Reading a basic, aromatic surface on a LuxR-type domain

The only tryptophan in this target sits within reach of a binder, and the antibody studied here already leans several heavy-chain side chains against it. Around it lie arginines, lysines and histidines, with a glutamate close by as an acidic exception. The target is an HTH luxR-type domain-containing protein from Bacteria, and domains of this family typically bind DNA. Every structure and every outcome below comes from computation; nothing was measured at the bench.

The binder is an antibody Fv, with a heavy chain (HC) and a light chain (LC), each numbered sequentially from its first residue. Each trial starts from the parent, meaning the best design so far, and a mutation is carried forward only if it produces a new parent.

Target sequence: MQRPKLADAYARLTRRERQVLAWVAEGKTNAEIGHILETSTRTIAKHLEHIFEKLGVESRTAAARVVFEMRPKRDGRSRNPRKGSTRKRRP

Starting design: VH: QVQLQQSGPGLVKPSQTLSLTCTVAGGSISSGYVLWSWIRQPAGKGLEWIGRIYGNGITNYNPSLKSRVTISVDTSKNQFSLRLSSVTAEDTAVYYCARRNFESGEEHAYKEVWGKGTTVTVSS VL: AIRMTQSPSSLSASVGDRVTITCQASQDIDDSLNWYQQKPGKAPKLLIYVASNLATGVPSRFSGSGFGTDFTFTISSLQPEDIATYYCQQTYDYEATFGQGTKLEIK

This is the structural model for those sequences.
């Protein structure tokens, strides 16, 4: 079984699917996301099915991991351990 | 039970920044999820959504206003605020704040409370 | 931006009448549609959320339906206190957009 590359799969998400996935990465349940995005829990579940198919994942935890892997890192490349990480902070 | 008390100036001069504050009274600010919104209505006209802020700080703004709008929350004061810069007469309107709370763990169970409105006139 | 078109712009009906207001979105918005009531001089009040759910404390004569682009708001038996302007609002996109409103008057 082949999975699409992460960046390509992420790029195929619709704007709505990216909204849903972002809140999944914040640890929200389907009901909570439904309240936040002002739609039914059933509609959120439908969007998540499409997200899972497009990303090639089978769980919310795996989907959330995709979001973390797509985020810029605070100190993404610590090639010299003596220098340590940058002071860059995410909001 | 929860009420929103609006405060801010009713008269603002052109080119200045309009600042409005909405204070939560009679309830907890942190239960469940919170969605804060600002809406305005020129006299005799329809409702115009200005923007919103979520409890985690994410904001969304009306594209026609977004270069001039900032919405923020101060949880220590139970307040959320609107700043609209470089105002003109076209910004004259009644400004409403609204707060939506979602009950923890309940599907579609939520309350929406609106402030009474602040009439803002932009005039020399 | 998603455009919301309400019909009719104004409506006059008698007490006891069934009143129907429609709202059409310029694109599919799932069920992400609210209905608001605004009485003269007052803040708007949420009546219906997520197309068909009645907000707390709202009388059962109010109802909503729809999915996708076409939405309907109904008052099953008009009461004198229902004089107001009614707005639909989409919440599907990053922004929210109100319809232009429907002014309801009693004959």

In the starting model, HC Tyr54, Asn56 and Ile58 pack on target Trp23, while HC Arg100 pairs with target Glu38. LC Asp93 forms a salt bridge, a contact between opposite charges, with target Arg15.

Trial 1. Consider LC D31N. Does it raise, lower, or preserve binding to the target?
Prediction: it lowers it, by a wide margin, and the parent stays. Asp31 sits in CDR-L1, where it hydrogen-bonds to target Thr39 and Ser40. With Asn31 the model gives no trustworthy placement, so new contacts can't be read. Asparagine is nearly the same size but uncharged, so the likely loss is the negative charge.

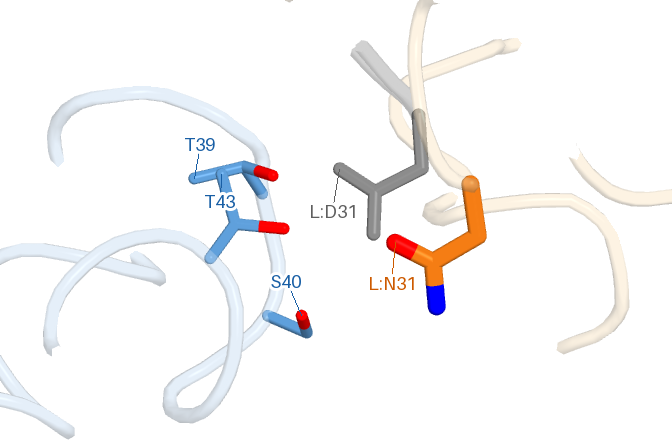
LC D31N in close-up, with the old side chain gray, the new one orange, and target Thr39, Ser40 and Thr43 blue. Here and below, any dashes link polar atoms that lie close in one sampled model; the text follows the consensus of the predictions, so the two can differ.

Trial 2. If HC L35K were adopted, would it be worth keeping for binding purposes?
Prediction: yes, binding improves, and Lys35 joins the parent. In CDR-H1, Leu35 only grazes target Glu38; Lys35 forms a salt bridge with it. The pose shifts, and there is a cost: HC Tyr33 loses its contacts with target Glu32, and HC Tyr54 leaves target Ile36. Placing a positive charge beside an acid plausibly outweighs those losses.

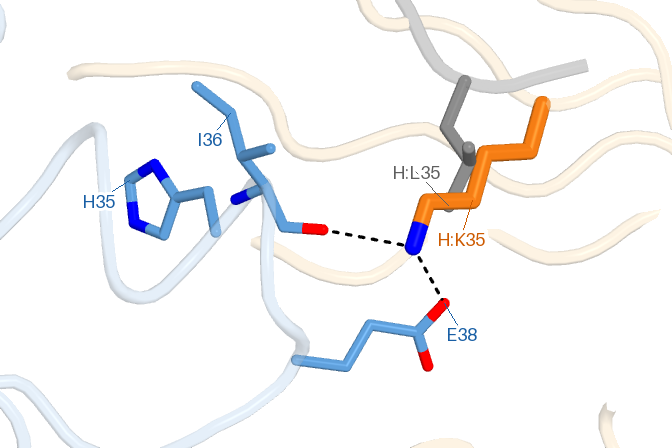
HC L35K in close-up, with target His35, Ile36 and Glu38.

Trial 3. Does HC R100I confer improved recognition of the target?
Prediction: no, recognition worsens, and the parent is unchanged. Arg100, in CDR-H3, forms a salt bridge with target Glu38. Ile100 settles against nothing on the target, and the pose shifts. An oily side chain left without a partner is a plausible penalty here, though the shift makes the cause hard to isolate.

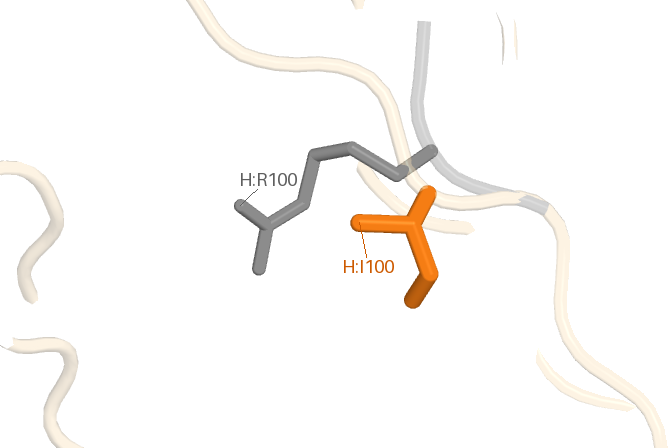
HC R100I in close-up, with the old binder laid onto the new pose and no target residue near enough to be drawn.

Trial 4. Consider HC R52S + HC H108N + HC A109K + HC Y110W. Does the set raise, lower, or preserve binding to the target?
Prediction: it raises it, and all four mutations enter the parent. Position 52 is in CDR-H2, the rest in CDR-H3. Only position 110 changes its own contacts: Tyr110 brushes target Gly34 and Glu38, while Trp110 packs on Glu38. The pose also shifts, restoring HC Tyr33's contacts with target Glu32 and giving HC Tyr54 a hydrogen bond to Glu38. Tryptophan's larger surface may help, but the four arrived together and none can claim the gain.

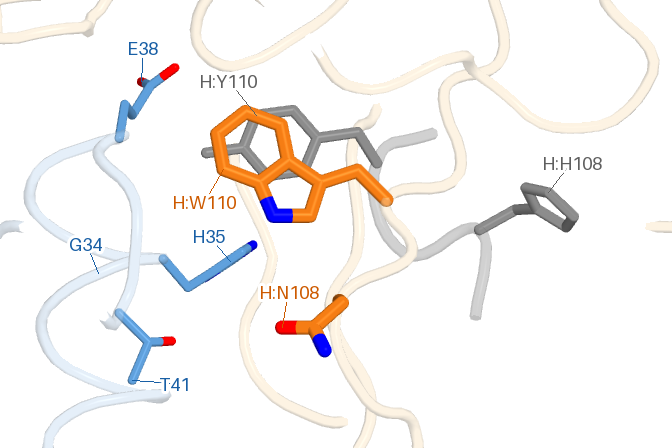
HC Y110W and HC H108N in close-up, with target Gly34, His35, Glu38 and Thr41.

Trial 5. If HC N101D + HC F102P + LC D31I + LC S32R were adopted, would the set be worth keeping for binding purposes?
Prediction: no, binding declines sharply, and the parent stands. In CDR-H3, Asn101 has no steady contact and Phe102 packs on target His35. In CDR-L1, Asp31 hydrogen-bonds to target Thr39, Ser40 and Thr43, and Ser32's side chain bonds to the backbone of Glu38. The new complex has no reliable pose. Isoleucine cannot replace Asp31's polar contacts, which may contribute, but the shares can't be separated.

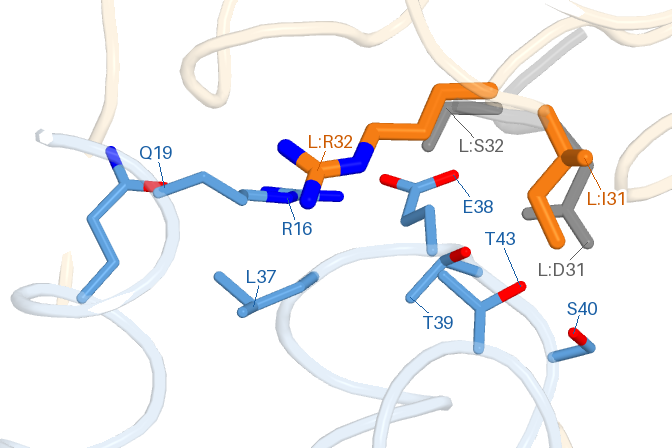
LC S32R and LC D31I laid onto the earlier design's pose, with target Arg16, Gln19, Leu37, Glu38, Thr39, Ser40 and Thr43.

Trial 6. Does LC Y94D confer improved recognition of the target?
Prediction: no, recognition worsens, and Tyr94 stays. This CDR-L3 residue hydrogen-bonds to target Trp23 and packs on Leu37. Asp94 keeps no steady contact, and neighbors suffer too: LC Asp93 loses target Arg15 and Gln19, and HC Tyr54 loses its bond to Glu38. A small, charged side chain probably can't stand in for a broad aromatic ring beside Trp23 and Leu37.

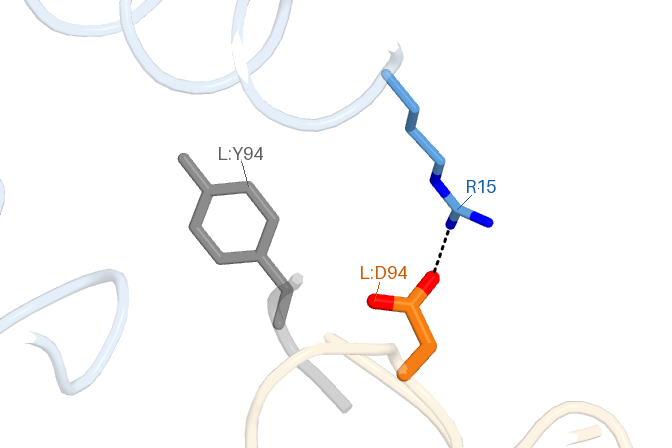
LC Y94D in close-up, with the old binder laid onto the new pose and target Arg15.

Trial 7. Consider HC Y33K + HC N101R + LC D30S + LC Y94F. Does the set raise, lower, or preserve binding to the target?
Prediction: it lowers it, by a wide margin, so none is kept. HC Tyr33 contacts target Glu32, and LC Tyr94 contacts Trp23 and Leu37. LC Asp30, in CDR-L1, forms a salt bridge with target Arg16, packs on Thr43 and hydrogen-bonds to His47. HC Asn101 has no steady contact. No confident new arrangement emerges. Serine gives up Asp30's charge, a plausible contributor, but the set doesn't isolate it.

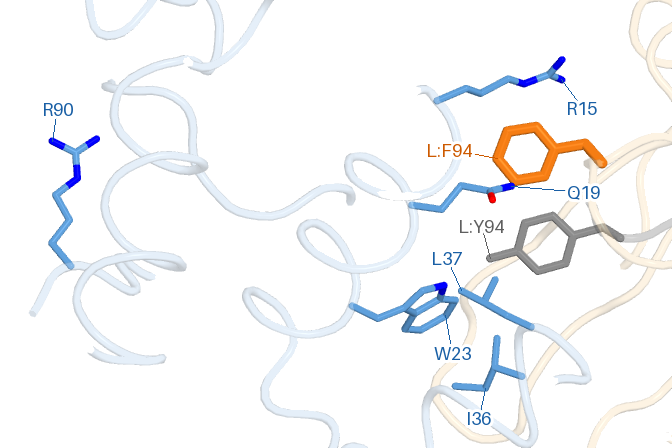
LC Y94F in close-up, with target Arg15, Gln19, Trp23, Ile36, Leu37 and Arg90.

Trial 8. If HC Y33F were adopted, would it be worth keeping for binding purposes?
Prediction: not especially; binding barely changes, and the parent keeps Tyr33. In CDR-H1, Tyr33 packs on target Glu32 and hydrogen-bonds to it. Phe33 gives up that bond but still packs on Glu32 and adds Ile36, while HC Tyr54 gains a hydrogen bond to Ile36's backbone. The ring seems to matter more than the hydroxyl here.

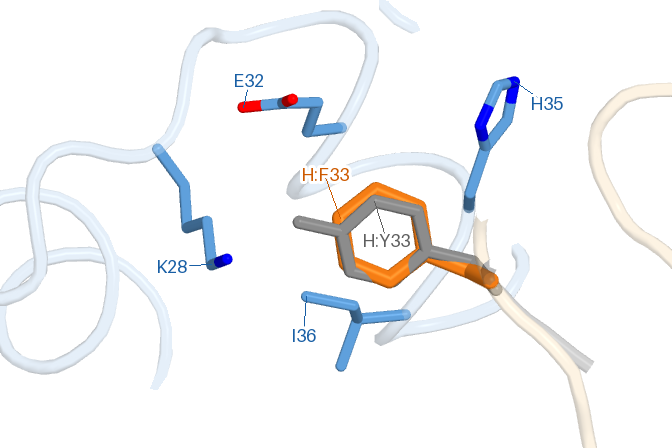
HC Y33F in close-up, with target Lys28, Glu32, His35 and Ile36.

Trial 9. Does HC Y33R + HC I58T + HC F102I + LC D93Q confer improved recognition of the target?
Prediction: no; recognition is essentially unaffected, and the parent remains. HC Arg33 swaps Glu32 for a hydrogen bond to target His35. HC Thr58, in CDR-H2, loses Ile58's packing on Trp23, while HC Ile102 still packs on His35, as Phe102 does. LC Gln93 trades Asp93's salt bridge with Arg15 for a hydrogen bond and packing, and drops Gln19. HC Asn108 now packs on His35. Gains and losses may cancel, so a level total doesn't show each mutation to be harmless.

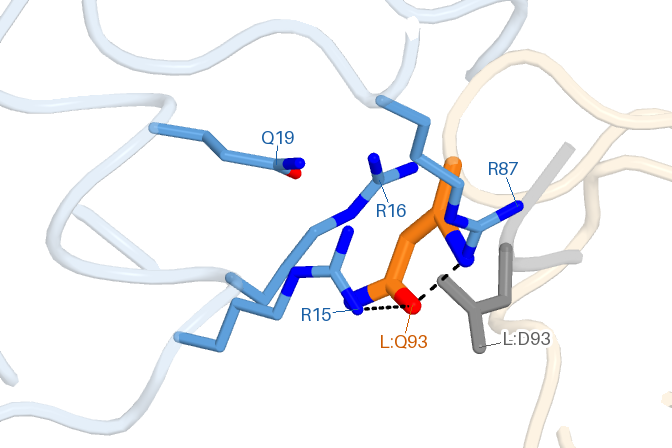
LC D93Q in close-up, with target Arg15, Arg16, Gln19 and Arg87.

Trial 10. Consider HC N101R + LC D30Q + LC Y92H + LC Y94D. Does the set raise, lower, or preserve binding to the target?
Prediction: it lowers it, steeply, and nothing is carried forward. LC Gln30 keeps the bond to target His47 but loses Arg16 and Thr43. LC His92 hydrogen-bonds to Arg16, where Tyr92 packs. LC Asp94 reaches Arg15 and Gln19 but abandons Trp23 and Leu37. HC Arg101 merely skims His35. New polar contacts evidently don't compensate; losing Asp30's charge and Tyr94's ring are both plausible reasons, unseparated here.

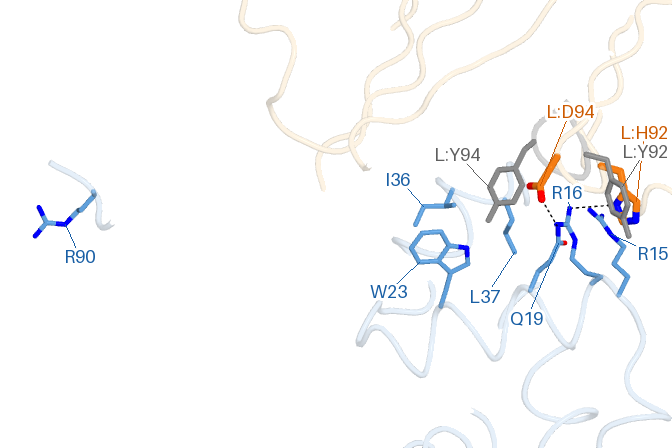
LC Y94D and LC Y92H in close-up, with target Arg15, Arg16, Gln19, Trp23, Ile36, Leu37 and Arg90.

Trial 11. If LC D30L were adopted, would it be worth keeping for binding purposes?
Prediction: no, binding declines heavily, and Asp30 stays in the parent. Here the position is tested alone. Asp30 pairs with target Arg16, packs on Thr43 and hydrogen-bonds to His47; with Leu30 the model finds no dependable pose. Leucine is similar in bulk but carries no charge to offer Arg16, the likeliest reason for the drop.

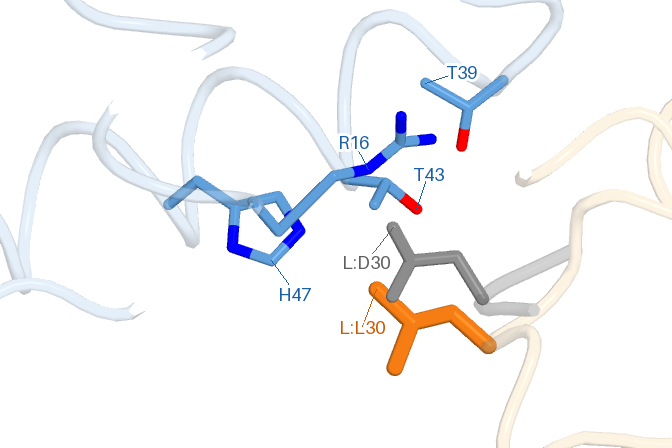
LC D30L laid onto the earlier design's pose, with target Arg16, Thr39, Thr43 and His47.

Trial 12. Does HC N56Y confer improved recognition of the target?
Prediction: yes, recognition improves, and Tyr56 joins the parent. In CDR-H2, Asn56 hardly meets target Trp23. Tyr56 packs on Trp23, Lys28 and Ile36, and hydrogen-bonds to Lys28. HC Tyr33 moves from Glu32 to Ile36, and HC Tyr54 loses its bond to Glu38. A large aromatic side chain with a polar hydroxyl plausibly suits this mixed patch better than a short amide.

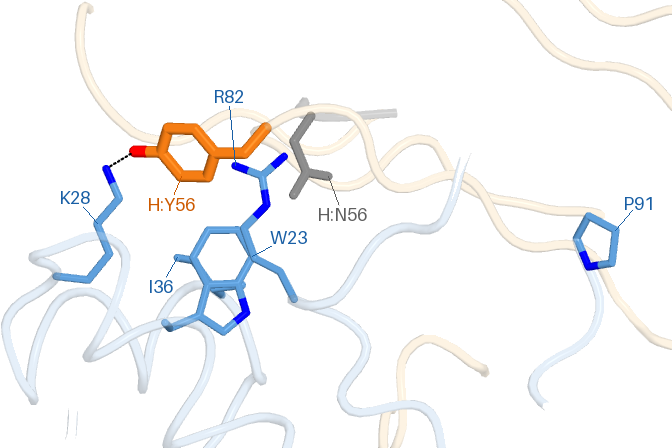
HC N56Y in close-up, with target Trp23, Lys28, Ile36, Arg82 and Pro91.

Trial 13. Consider LC Y94D, now in the updated parent. Does it raise, lower, or preserve binding to the target?
Prediction: it lowers it, by a wide margin, and the parent holds. Tyr94 now hydrogen-bonds to target Trp23 and packs on Ile36, Leu37 and Lys83. Asp94 only skirts Gly84 and Ser85. The pose shifts: HC Tyr56 leaves Trp23, though HC Tyr33 and Tyr54 regain Glu32 and Glu38. The aromatic surface again looks hard to replace with a short acid.

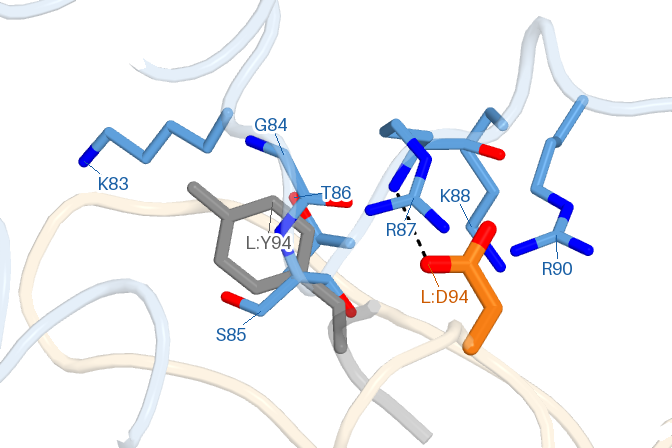
LC Y94D in close-up, with target Lys83, Gly84, Ser85, Thr86, Arg87, Lys88 and Arg90.

Trial 14. If HC G57N + LC S32E + LC T91V + LC Y94G were adopted, would the set be worth keeping for binding purposes?
Prediction: no, binding declines severely, and the parent is untouched. HC Gly57 only grazes target Asn80. LC Ser32 bonds to Glu38's backbone, LC Thr91 hydrogen-bonds to and packs on Glu38, and LC Tyr94 covers Trp23's neighborhood. The changed complex has no reliable pose. Glycine removes Tyr94's whole ring, and Glu32 puts an acid near target Glu38; either could hurt, but the set can't say which.

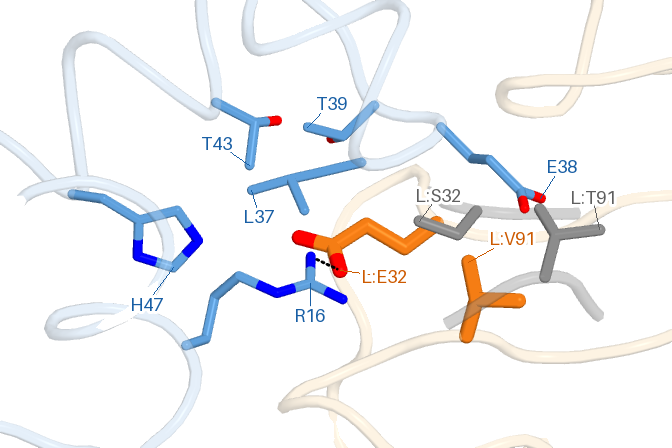
LC S32E and LC T91V in close-up, with target Arg16, Leu37, Glu38, Thr39, Thr43 and His47.

Trial 15. Does LC D31Q confer improved recognition of the target?
Prediction: no, recognition worsens greatly, and Asp31 stays. Gln31 still hydrogen-bonds to target Ser40 and Thr43 but loses Thr39. The pose shifts, with HC Tyr33 returning to Glu32, HC Tyr54 to Glu38, and LC Ser32 bonding to Leu37's backbone. Those gains don't rescue it. Like asparagine, glutamine is polar but uncharged, which again points to the negative charge.

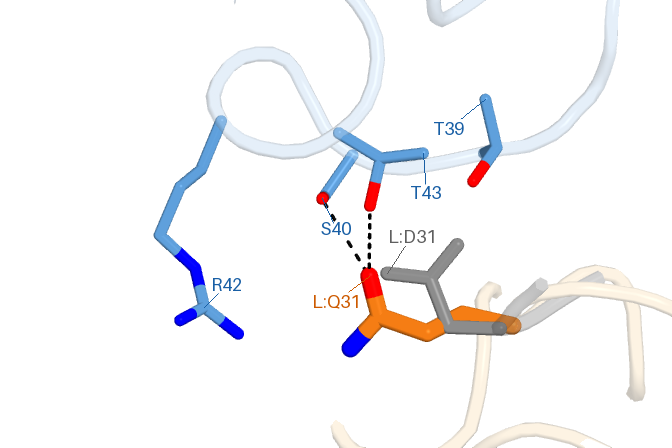
LC D31Q in close-up, with target Thr39, Ser40, Arg42 and Thr43.

Trial 16. Consider HC R100S. Does it raise, lower, or preserve binding to the target?
Prediction: it preserves it, near enough, and the parent keeps Arg100. Ser100 loses the packing and salt bridge with target Glu38, and LC Thr91 loses its hydrogen bond there too. The salt bridge therefore looks dispensable in this parent. Small, polar serine may be easier to leave unpartnered than the isoleucine of trial 3, though the parents differ.

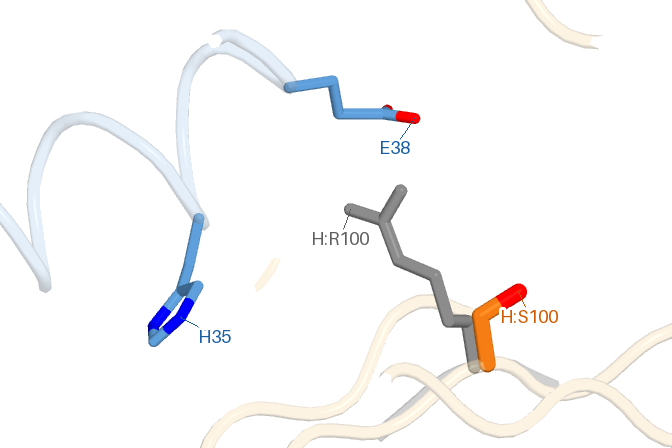
HC R100S in close-up, with target His35 and Glu38.

Trial 17. If LC S32G were adopted, would it be worth keeping for binding purposes?
Prediction: no, binding declines, and Ser32 remains. Its side chain hydrogen-bonds to the backbone of target Glu38. Gly32 has no side chain to make that bond and only brushes Glu38, which probably accounts for the loss.

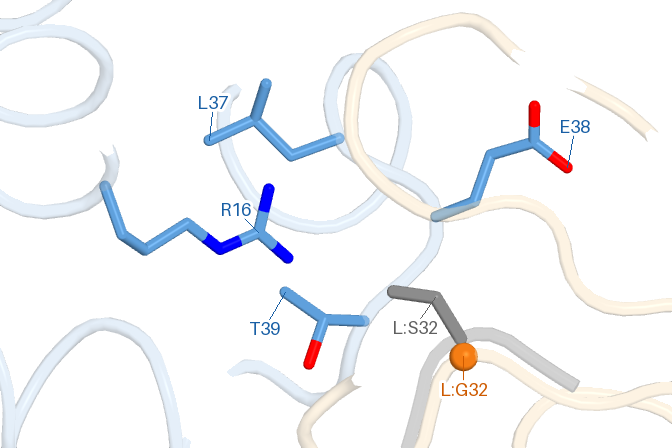
LC S32G in close-up, with target Arg16, Leu37, Glu38 and Thr39.

The overall best is the parent set in trial 12, carrying HC L35K, R52S, N56Y, H108N, A109K and Y110W. It is predicted to bind far better than the starting design.

Final design: VH: QVQLQQSGPGLVKPSQTLSLTCTVAGGSISSGYVKWSWIRQPAGKGLEWIGSIYGYGITNYNPSLKSRVTISVDTSKNQFSLRLSSVTAEDTAVYYCARRNFESGEENKWKEVWGKGTTVTVSS VL: AIRMTQSPSSLSASVGDRVTITCQASQDIDDSLNWYQQKPGKAPKLLIYVASNLATGVPSRFSGSGFGTDFTFTISSLQPEDIATYYCQQTYDYEATFGQGTKLEIK

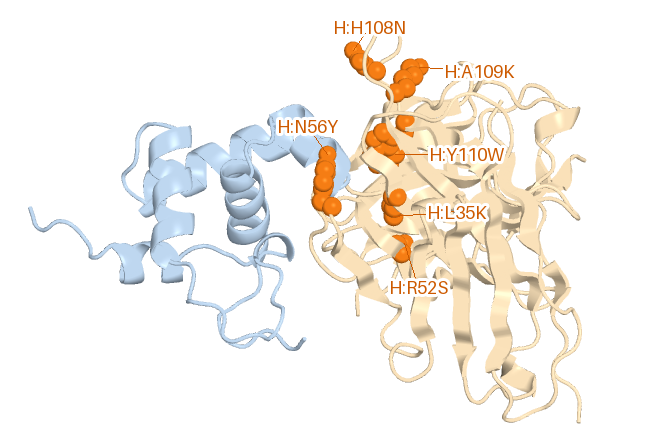
The whole final complex, with the target pale blue, the binder pale orange, and the side chains that differ from the start shown as orange spheres.

What this target wants from a binder

The predictions favor acids in CDR-L1. LC Asp30 faces target Arg16 and LC Asp31 faces Thr39, Ser40 and Thr43; every replacement tried at either fares far worse, including single changes to leucine, asparagine and glutamine. Next door, LC Ser32 should keep its small hydroxyl side chain for Glu38's backbone.

Around Trp23, they favor aromatic rings: LC Tyr94, which aspartate fails to replace in two parents, and HC Tyr56, which also reaches Lys28 and Ile36. At target Glu38, HC Lys35 supplies a useful positive charge. HC Trp110 packs there too, but its benefit is known only as part of a set.

Some positions are more forgiving. HC Tyr33 accepts phenylalanine, and HC Arg100 accepts serine, though isoleucine did worse there in an earlier parent. Avoid stripping charge from LC Asp30 or Asp31, shrinking LC Tyr94, or counting hydrogen bonds alone: several losing variants gained new ones.